User: Which surface of the target does this binder cover? The target is a hydrogenase maturation protease from an Aerophobetes bacterium, and the binder is an 89-residue minibinder.

Target sequence: MEKEKKPKSILIVGVGNILLGDEGIGIHVIKKLERLDLPANVEILDMGVAAFSLIPHIPGREKIIIVDAVKAGGKAGSIYRFSINEIQKEKDKHLSLHEVGIGDIWSFVQPHTSTEVVVIGVEPGQIRWGMELSPSLKEKIPQVVNLILKEIYPEQNKC

Starting binder: MKRYTAKVEIEVKNREEQHKAQDMFEELEKILLARVGGDREVLQVAIYVELDSKSGKFFAVLEIDYYGTEEEFKELADELYREFEERRQ

A model of the two together, with the target as the first chain:
Amino acid sequence: MEKEKKPKSILIVGVGNILLGDEGIGIHVIKKLERLDLPANVEILDMGVAAFSLIPHIPGREKIIIVDAVKAGGKAGSIYRFSINEIQKEKDKHLSLHEVGIGDIWSFVQPHTSTEVVVIGVEPGQIRWGMELSPSLKEKIPQVVNLILKEIYPEQNKC
Amino acid sequence: MKRYTAKVEIEVKNREEQHKAQDMFEELEKILLARVGGDREVLQVAIYVELDSKSGKFFAVLEIDYYGTEEEFKELADELYREFEERRQ
């Protein structure tokens, strides 16, 4: 019988439908991250569209970073960073859990009060059949990756 | 390699203010990139909207990361702050 392993402290989750153009941005971003030499305490999960698959991965995490398409009324390629716990408290602002489409994930994370959950969202431009991102989202991938890297590395003298 | 970071931010209360802030920040990005000859390895720019947990307010943010000398960064950051203040009037 294999011994149970302690979960890695940071989980990066790609969310979305890679077959529907810009709805796949979260998956494209984690594919880029998988090619990087990430710290040993970081695990990547391709959740796709199956929010239920996140549930067994939540316990024991210090931080979960969710990467997803977010419809909040910005221009295509707009980037959002927010704590899922804080956005729940700020209902009826121009950004809400309803507008960002992460309500199910919130309900799964809510019992885990010691886990920080950060969403890095990207405004979609084209949602249509195909695996290609629109040009406006493709050009944002480096910025999104950089923001995620800043979440996983401990703050130190900024270099 | 040393990395230097600066940011400017402005509260956005609705989608119209968000669009205006993003347009302004895209202009600032162009100005700063031109100063480094378009070298995105030396200057990385992120434009995003953030929820400030303490105030509950949304902020449009322009954040830069510079990979060079502190003297070069100070000049770049001073230009960022000057151009930002001029445009938000």
């Amino acid at each position: 019988m294999e011994k149970e392993k302690k979960p890695k402290s940071i989980l990066i989750v790609g969310v979305g439908n890679i077959l529907l153009g810009d709805e796949g941005i979260g998956i494209h971003v984690i594919k880029k991250l998988e090619r990087l030499d990430l710290p040993a305490n970081v695990e990547i999960l391709d959740m796709g569209v199956a929010a239920f698959s996140l549930i067994p991965h939540i316990p024991g995490r210090e931080k979960i970073i969710i990467v997803d398409a977010v419809k909040a009324g910005g221009k295509a390629g707009s980037i959002y960073r927010f704590s899922i716990n804080e956005i729940q408290k700020e209902k009826d602002k121009h950004l809400s859990l309803h507008e960002v489409g992460i309500g199910d994930i919130w309900s799964f994370v809510q019992p885990h009060t010691s886990t920080e959950v950060v969403v890095i969202g990207v405004e979609p431009g084209q949602i249509r059949w195909g695996m290609e991102l629109s040009p406006s989202l493709k050009e944002k991938i480096p910025q999104v990756v950089n923001l995620i890297l800043k979440e996983i590395y401990p703050e130190q003298n900024k270099c | 390699m040393k990395r230097y970071t600066a940011k400017v931010e402005i509260e956005v209360k609705n989608r119209e203010e968000q669009h205006k802030a993003q347009d302004m920040f895209e202009e600032l990005e162009k100005i700063l990139l031109a100063r480094v000859g378009g070298d995105r390895e030396v200057l990385q720019v992120a434009i995003y909207v953030e929820l400030d947990s303490k105030s509950g307010k949304f902020f449009a943010v322009l954040e830069i990361d510079y990979y060079g000398t502190e003297e070069e960064f100070k000049e770049l950051a001073d230009e960022l702050y000057r151009e930002f203040e001029e445009r938000r009037q």

Reply: It covers a target strand around Ile79 to Arg81, the neighboring loops, and a helix bearing Gln143, Leu147 and Lys150. The binder's second strand pairs with that strand, backbone to backbone. All structures and binding changes here are computed predictions, not lab measurements.

User: In which direction do K13Y and Q18Y push binding?

Reply: Downward, as predicted, so both are dropped. In the binder's first helix, Gln18 hydrogen-bonds to target Tyr80, whereas Tyr18 only grazes target Ala72 and Gly74. Binder loop position 13 brushes target His94 either way. The lost bond may matter, but neither edit is tested alone.

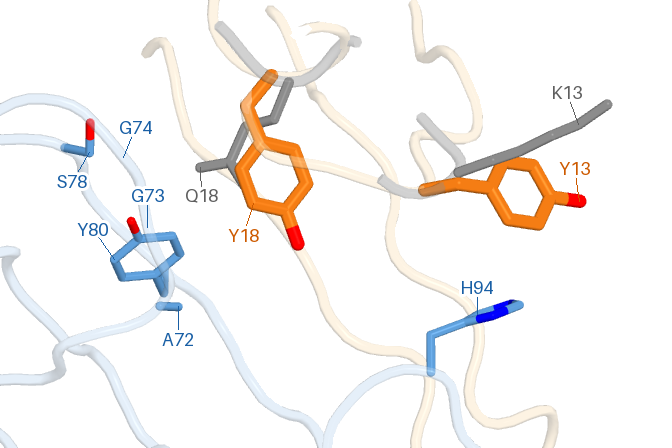
Q18Y and K13Y with target Ala72, Tyr80 and His94; old side chains are gray, new ones orange and target residues blue. Each close-up shows one of several predicted models, with close polar atoms joined by dashes; some don't hold up in repeat predictions, and the text doesn't count them.

User: Does L51I tend to improve or spoil binding?

Reply: It tends to improve predicted binding, making this variant the best design so far. This second-strand position keeps its backbone bond to target Arg81 and its packing against Phe82 and Glu86, while trading Ile87 for Leu95. Isoleucine branches near the backbone, which suits strands and may explain the gain.

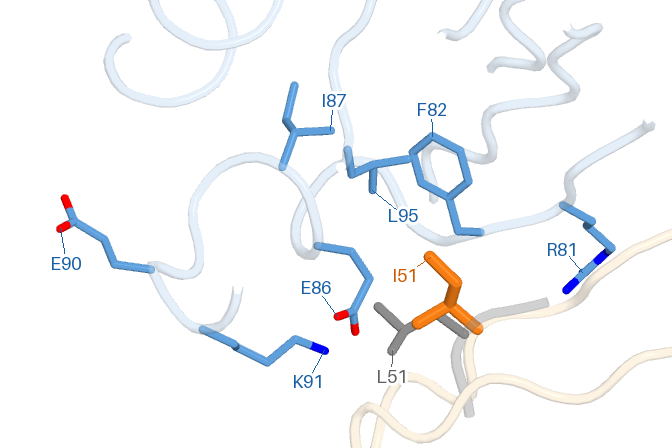
L51I with target Arg81, Phe82, Ile87 and Leu95.

User: Hypothetically, would S53F make binding worse or better?

Reply: Neither, by prediction, so the serine stays. The binder's loop residue Ser53 hardly reaches the target, while Phe53 rests against target Phe82, Ile87 and Leu95. Binder Gln22 also loses its hydrogen bond to target Ser78, perhaps offsetting the new hydrophobic contact.

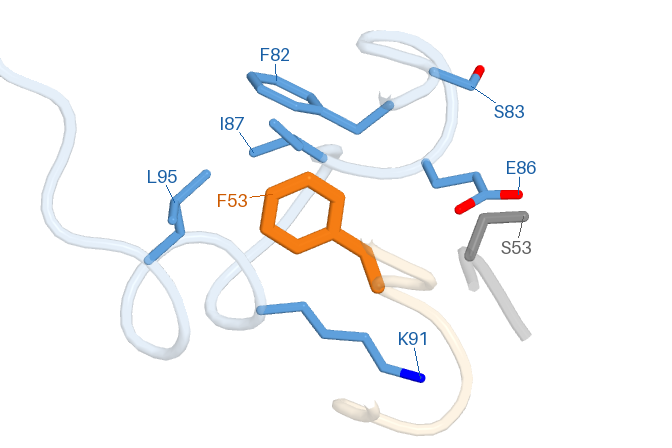
S53F with target Phe82, Ile87 and Leu95, the old binder overlaid on the new pose.

User: Do Q22L, V45S, A46V and E63D leave binding intact?

Reply: Yes, and they are predicted to improve it, so all four carry forward. On the binder's second strand, Val46 reaches target Gln143, Leu147 and Lys150, where alanine meets only Leu147, and Ser45 adds a backbone hydrogen bond to target Asn146. Third-strand Asp63 keeps the salt bridge to target Lys150, while first-helix Leu22 gives up the bond to target Ser78. A closer fit against the target helix is plausible, though no single edit can be credited.

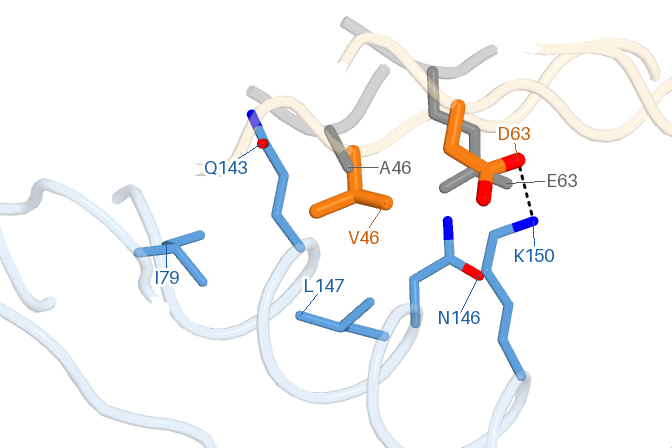
A46V and E63D with target Gln143, Leu147 and Lys150.

User: Does the variant with T5I, S45L, V49A and D63E still hold onto the target as well?

Reply: No, it is predicted to hold less well and is set aside. Binder Ala49 keeps the strand pairing but offers target Tyr80 a smaller hydrophobic surface. Leu45 swaps the bond to target Asn146 for contact with Gln143. Either could cost something. Binder Glu63 retains the salt bridge, and first-strand position 5 remains peripheral.

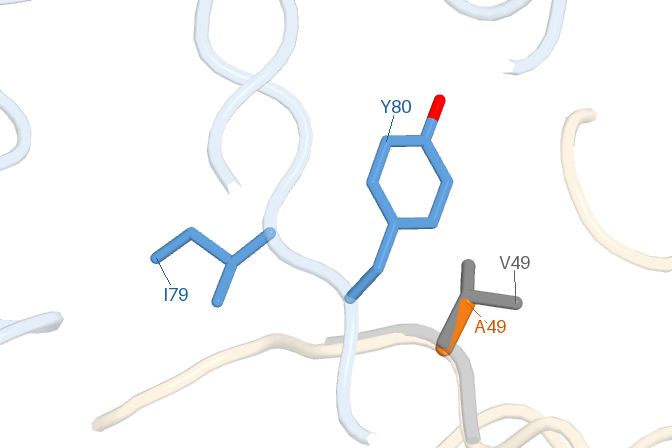
V49A with target Ile79 and Tyr80.

User: Q44V, Y48F, V49E and D63Y: good idea or bad idea for binding?

Reply: Bad idea; predicted binding drops sharply, and none is kept. The binder sits differently: positions 44, 48 and 49 leave the interface, and Tyr63 meets the target's Val49 in place of Lys150. Putting a charge against target Tyr80 or removing the salt bridge could be responsible, but these causes cannot be separated.

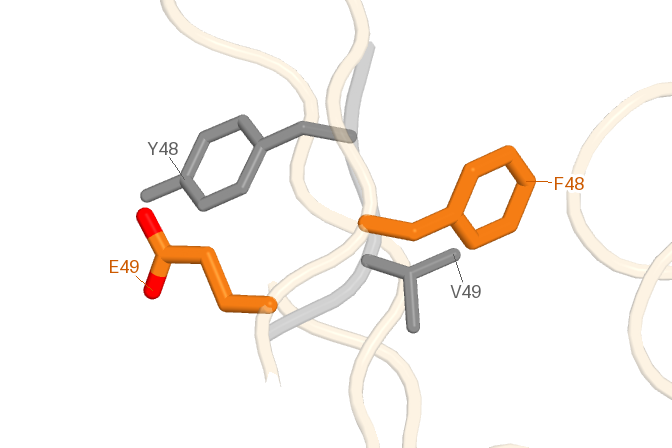
Y48F and V49E, with the old binder overlaid on the new pose.

User: In which direction does Q18R push binding?

Reply: Nowhere; predicted binding stays put, and the glutamine remains. In the best design so far, Gln18 only skims the target. Arg18 hydrogen-bonds to the backbone of target Ala72 and Gly73, but binder Val46 loses contact with target Lys150, possibly an even trade.

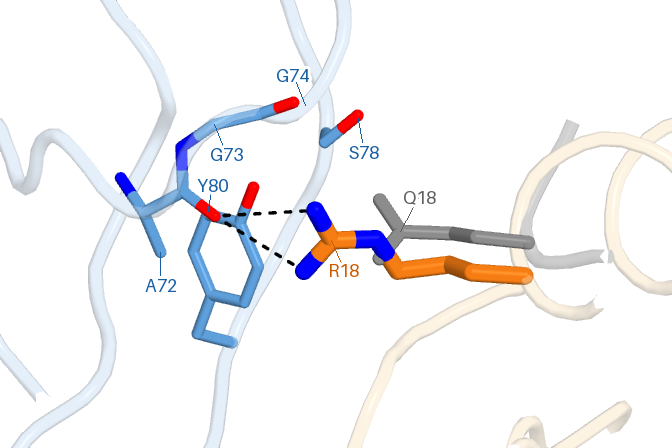
Q18R with target Ala72, Gly73 and Tyr80.

User: Do Y4V, V46I, I51Y and K54A tend to improve or spoil binding?

Reply: They tend to spoil it in the prediction and are discarded. Binder Tyr51 keeps its backbone bond but leaves target Phe82 for Glu86 and Glu90, arguably poorer partners for an aromatic ring. Ile46 still lies against the target helix, and binder positions 4 and 54 make no lasting contact before or after. Tyr51 is a suspect, though unproven.

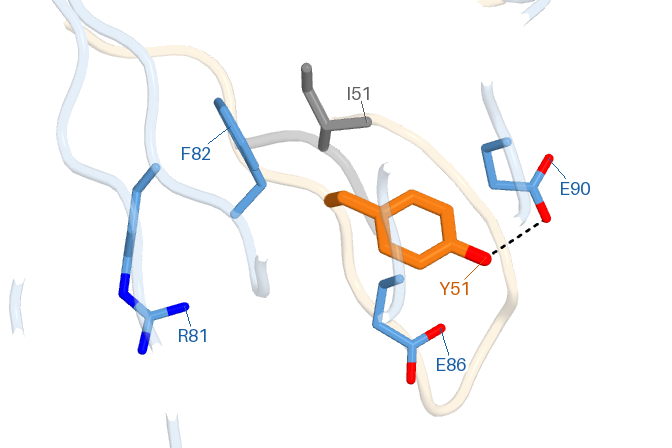
I51Y with target Phe82, Glu86 and Glu90.

User: Would Y4F make this binder worse or better?

Reply: Neither better nor worse, as modelled, so the tyrosine stays. On the binder's first strand, Tyr4 has no steady partner, while Phe4 leans on target Asn157. That contact with the target's tail appears to add little.

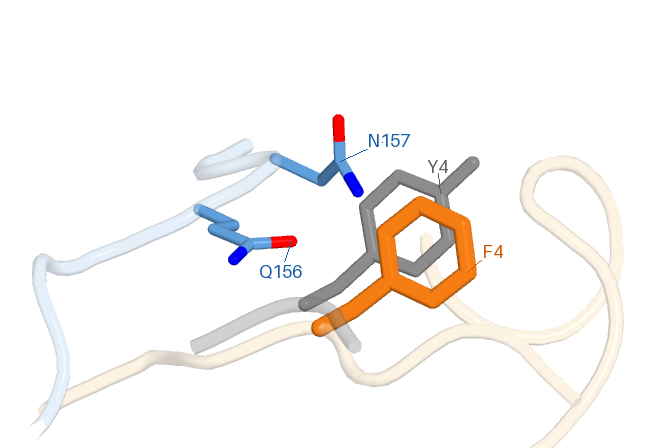
Y4F with target Gln156 and Asn157.

User: Do G37K and V49I leave binding intact?

Reply: Yes, predicted binding is essentially untouched, and neither is adopted. Binder loop position 37 stays off the interface. Like valine, Ile49 pairs with target Ile79 and Arg81 and rests on Tyr80, suggesting room for a slightly larger side chain with the same branching.

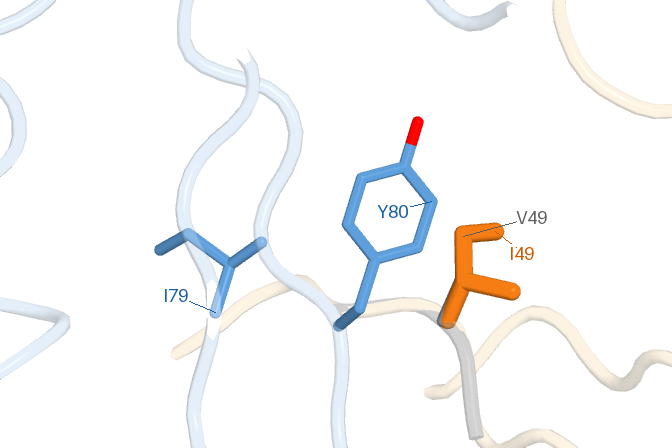
V49I with target Ile79 and Tyr80.

User: Does the variant with I47V, Y48R, I51P and F73L hold on as well as before?

Reply: No, its predicted hold is far weaker, so it is rejected. The binder takes another pose, with positions 47, 48 and 51 off the target and second-helix position 73 moving from target Cys159 to Ile18 and Met131. Proline lacks the backbone hydrogen used in strand pairing, and Arg48 would face target Arg81, a like charge. Either might undo the pairing.

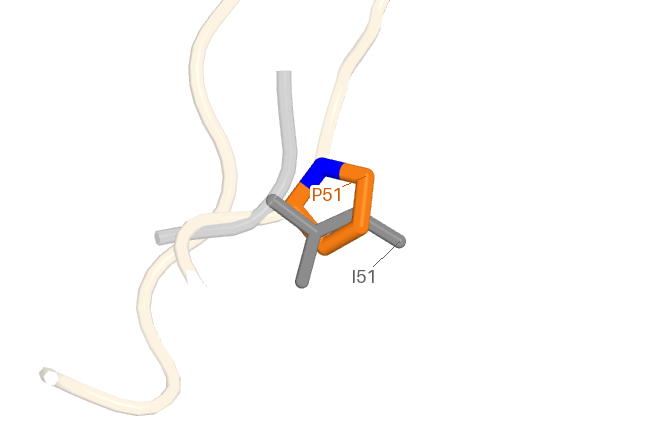
I51P, with the old binder overlaid on the new pose.

User: S45V: good idea or bad idea?

Reply: Neither, really. Computed binding holds steady, and the serine stays. Binder Val45 loses the backbone bond to target Asn146 and only brushes Gln143, so that bond seems dispensable. Its loss is thus a weak explanation for the earlier drop involving S45L.

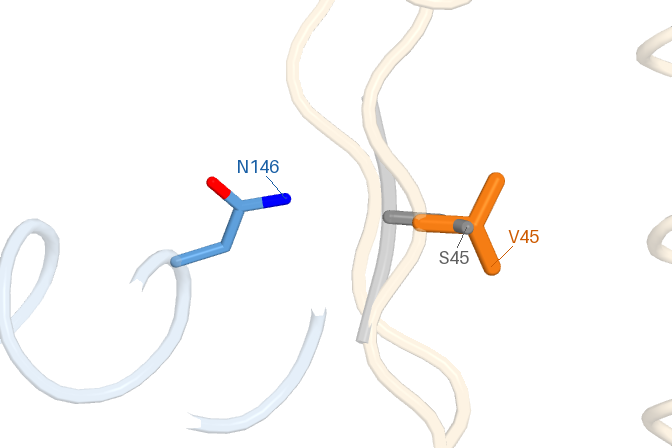
S45V with target Asn146.

User: In which direction does S53F push binding on the current best design?

Reply: Upward, by prediction, and it is kept. Binder Ser53 touches only target Glu86, while Phe53 also covers Phe82 and Ile87, and binder Ile51 gains contact with target Tyr80. Burying this hydrophobic patch probably helps. The edit is neutral before Q22L, V45S, A46V and E63D enter, so its value seems to depend on context.

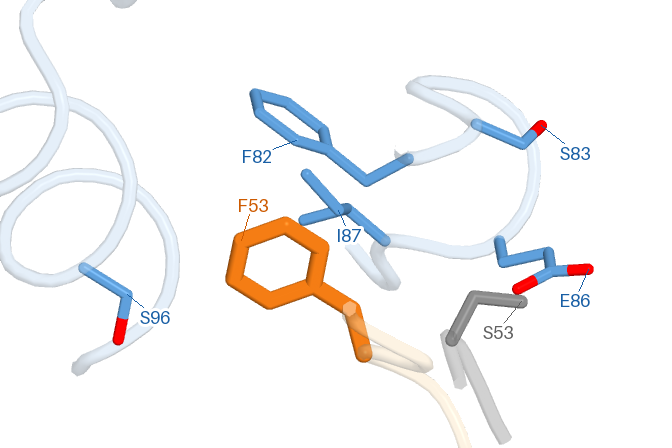
S53F with target Phe82, Glu86 and Ile87.

User: Do R3Q, Q44L, V49L and F73L tend to improve or spoil binding?

Reply: They tend to spoil predicted binding, so none carries forward. The pose shifts, and binder position 73 lets go of target Cys159. Gln3 removes a positive charge near target Lys150, Leu44 stays marginal, and Leu49 keeps valine's contacts. Leucine may suit the strand less well, but the contacts single out no cause.

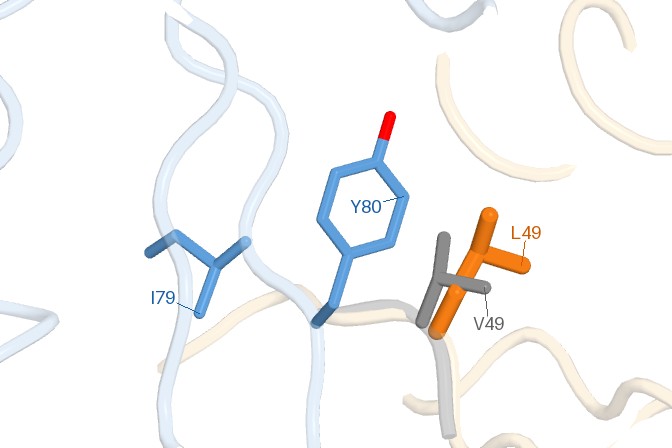
V49L with target Ile79 and Tyr80.

User: Hypothetically, would Q18R with E29D make binding worse or better?

Reply: Better, as predicted, and both are kept. Where Gln18 only grazes the target, Arg18 hydrogen-bonds to target Tyr80 and the backbone of Ala72. On the same binder helix, Asp29 makes no steady contact, but Glu26 gains a salt bridge to target Lys140. Q18R alone is neutral on an earlier design, so the gain may depend on Asp29 or Phe53.

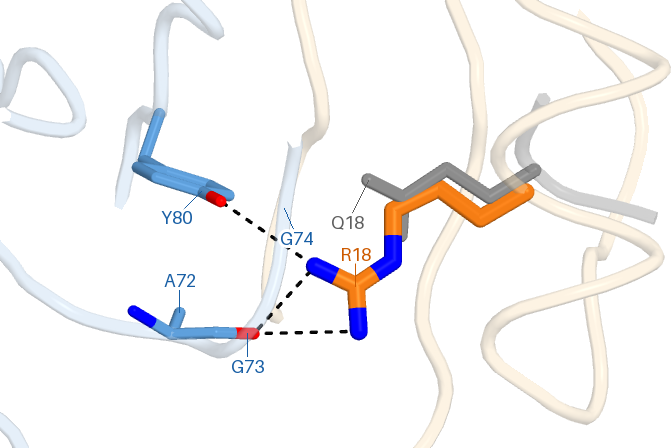
Q18R with target Ala72, Gly73 and Tyr80.

User: Which design is best overall?

Reply: The one carrying Q18R, Q22L, E29D, V45S, A46V, L51I, S53F and E63D. It is predicted to bind far better than the start, with a confidently modelled interface.

Final binder: MKRYTAKVEIEVKNREERHKALDMFEELDKILLARVGGDREVLQSVIYVEIDFKSGKFFAVLDIDYYGTEEEFKELADELYREFEERRQ

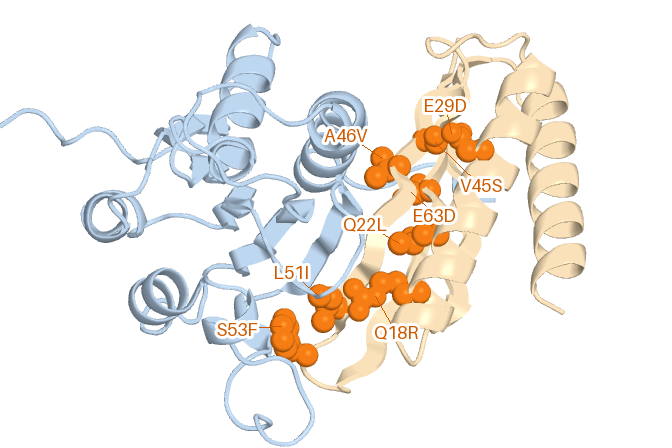
The final complex, with the target pale blue, the binder pale orange and changed side chains as orange spheres.

User: What does this target want from a binder?

Reply: The predictions favor an intact second strand, with binder positions 49 and 51 bonded to the backbone of target Ile79 and Arg81. Valine or isoleucine suits 49, and isoleucine suits 51. Around these, they favor hydrophobic packing: Val46 and Tyr48 against target Leu147, and Phe53 against target Phe82 and Ile87. At the edges, the favored design has acidic residues at 63 and 65 for target Lys150, and a long hydrogen-bond donor at 18.

They disfavor variants with proline or tyrosine at 51, arginine at 48, or glutamate, alanine or leucine at 49, although each of these appears only alongside other edits. Above all, avoid disrupting the strand pairing, whose loss accompanies the largest predicted drops.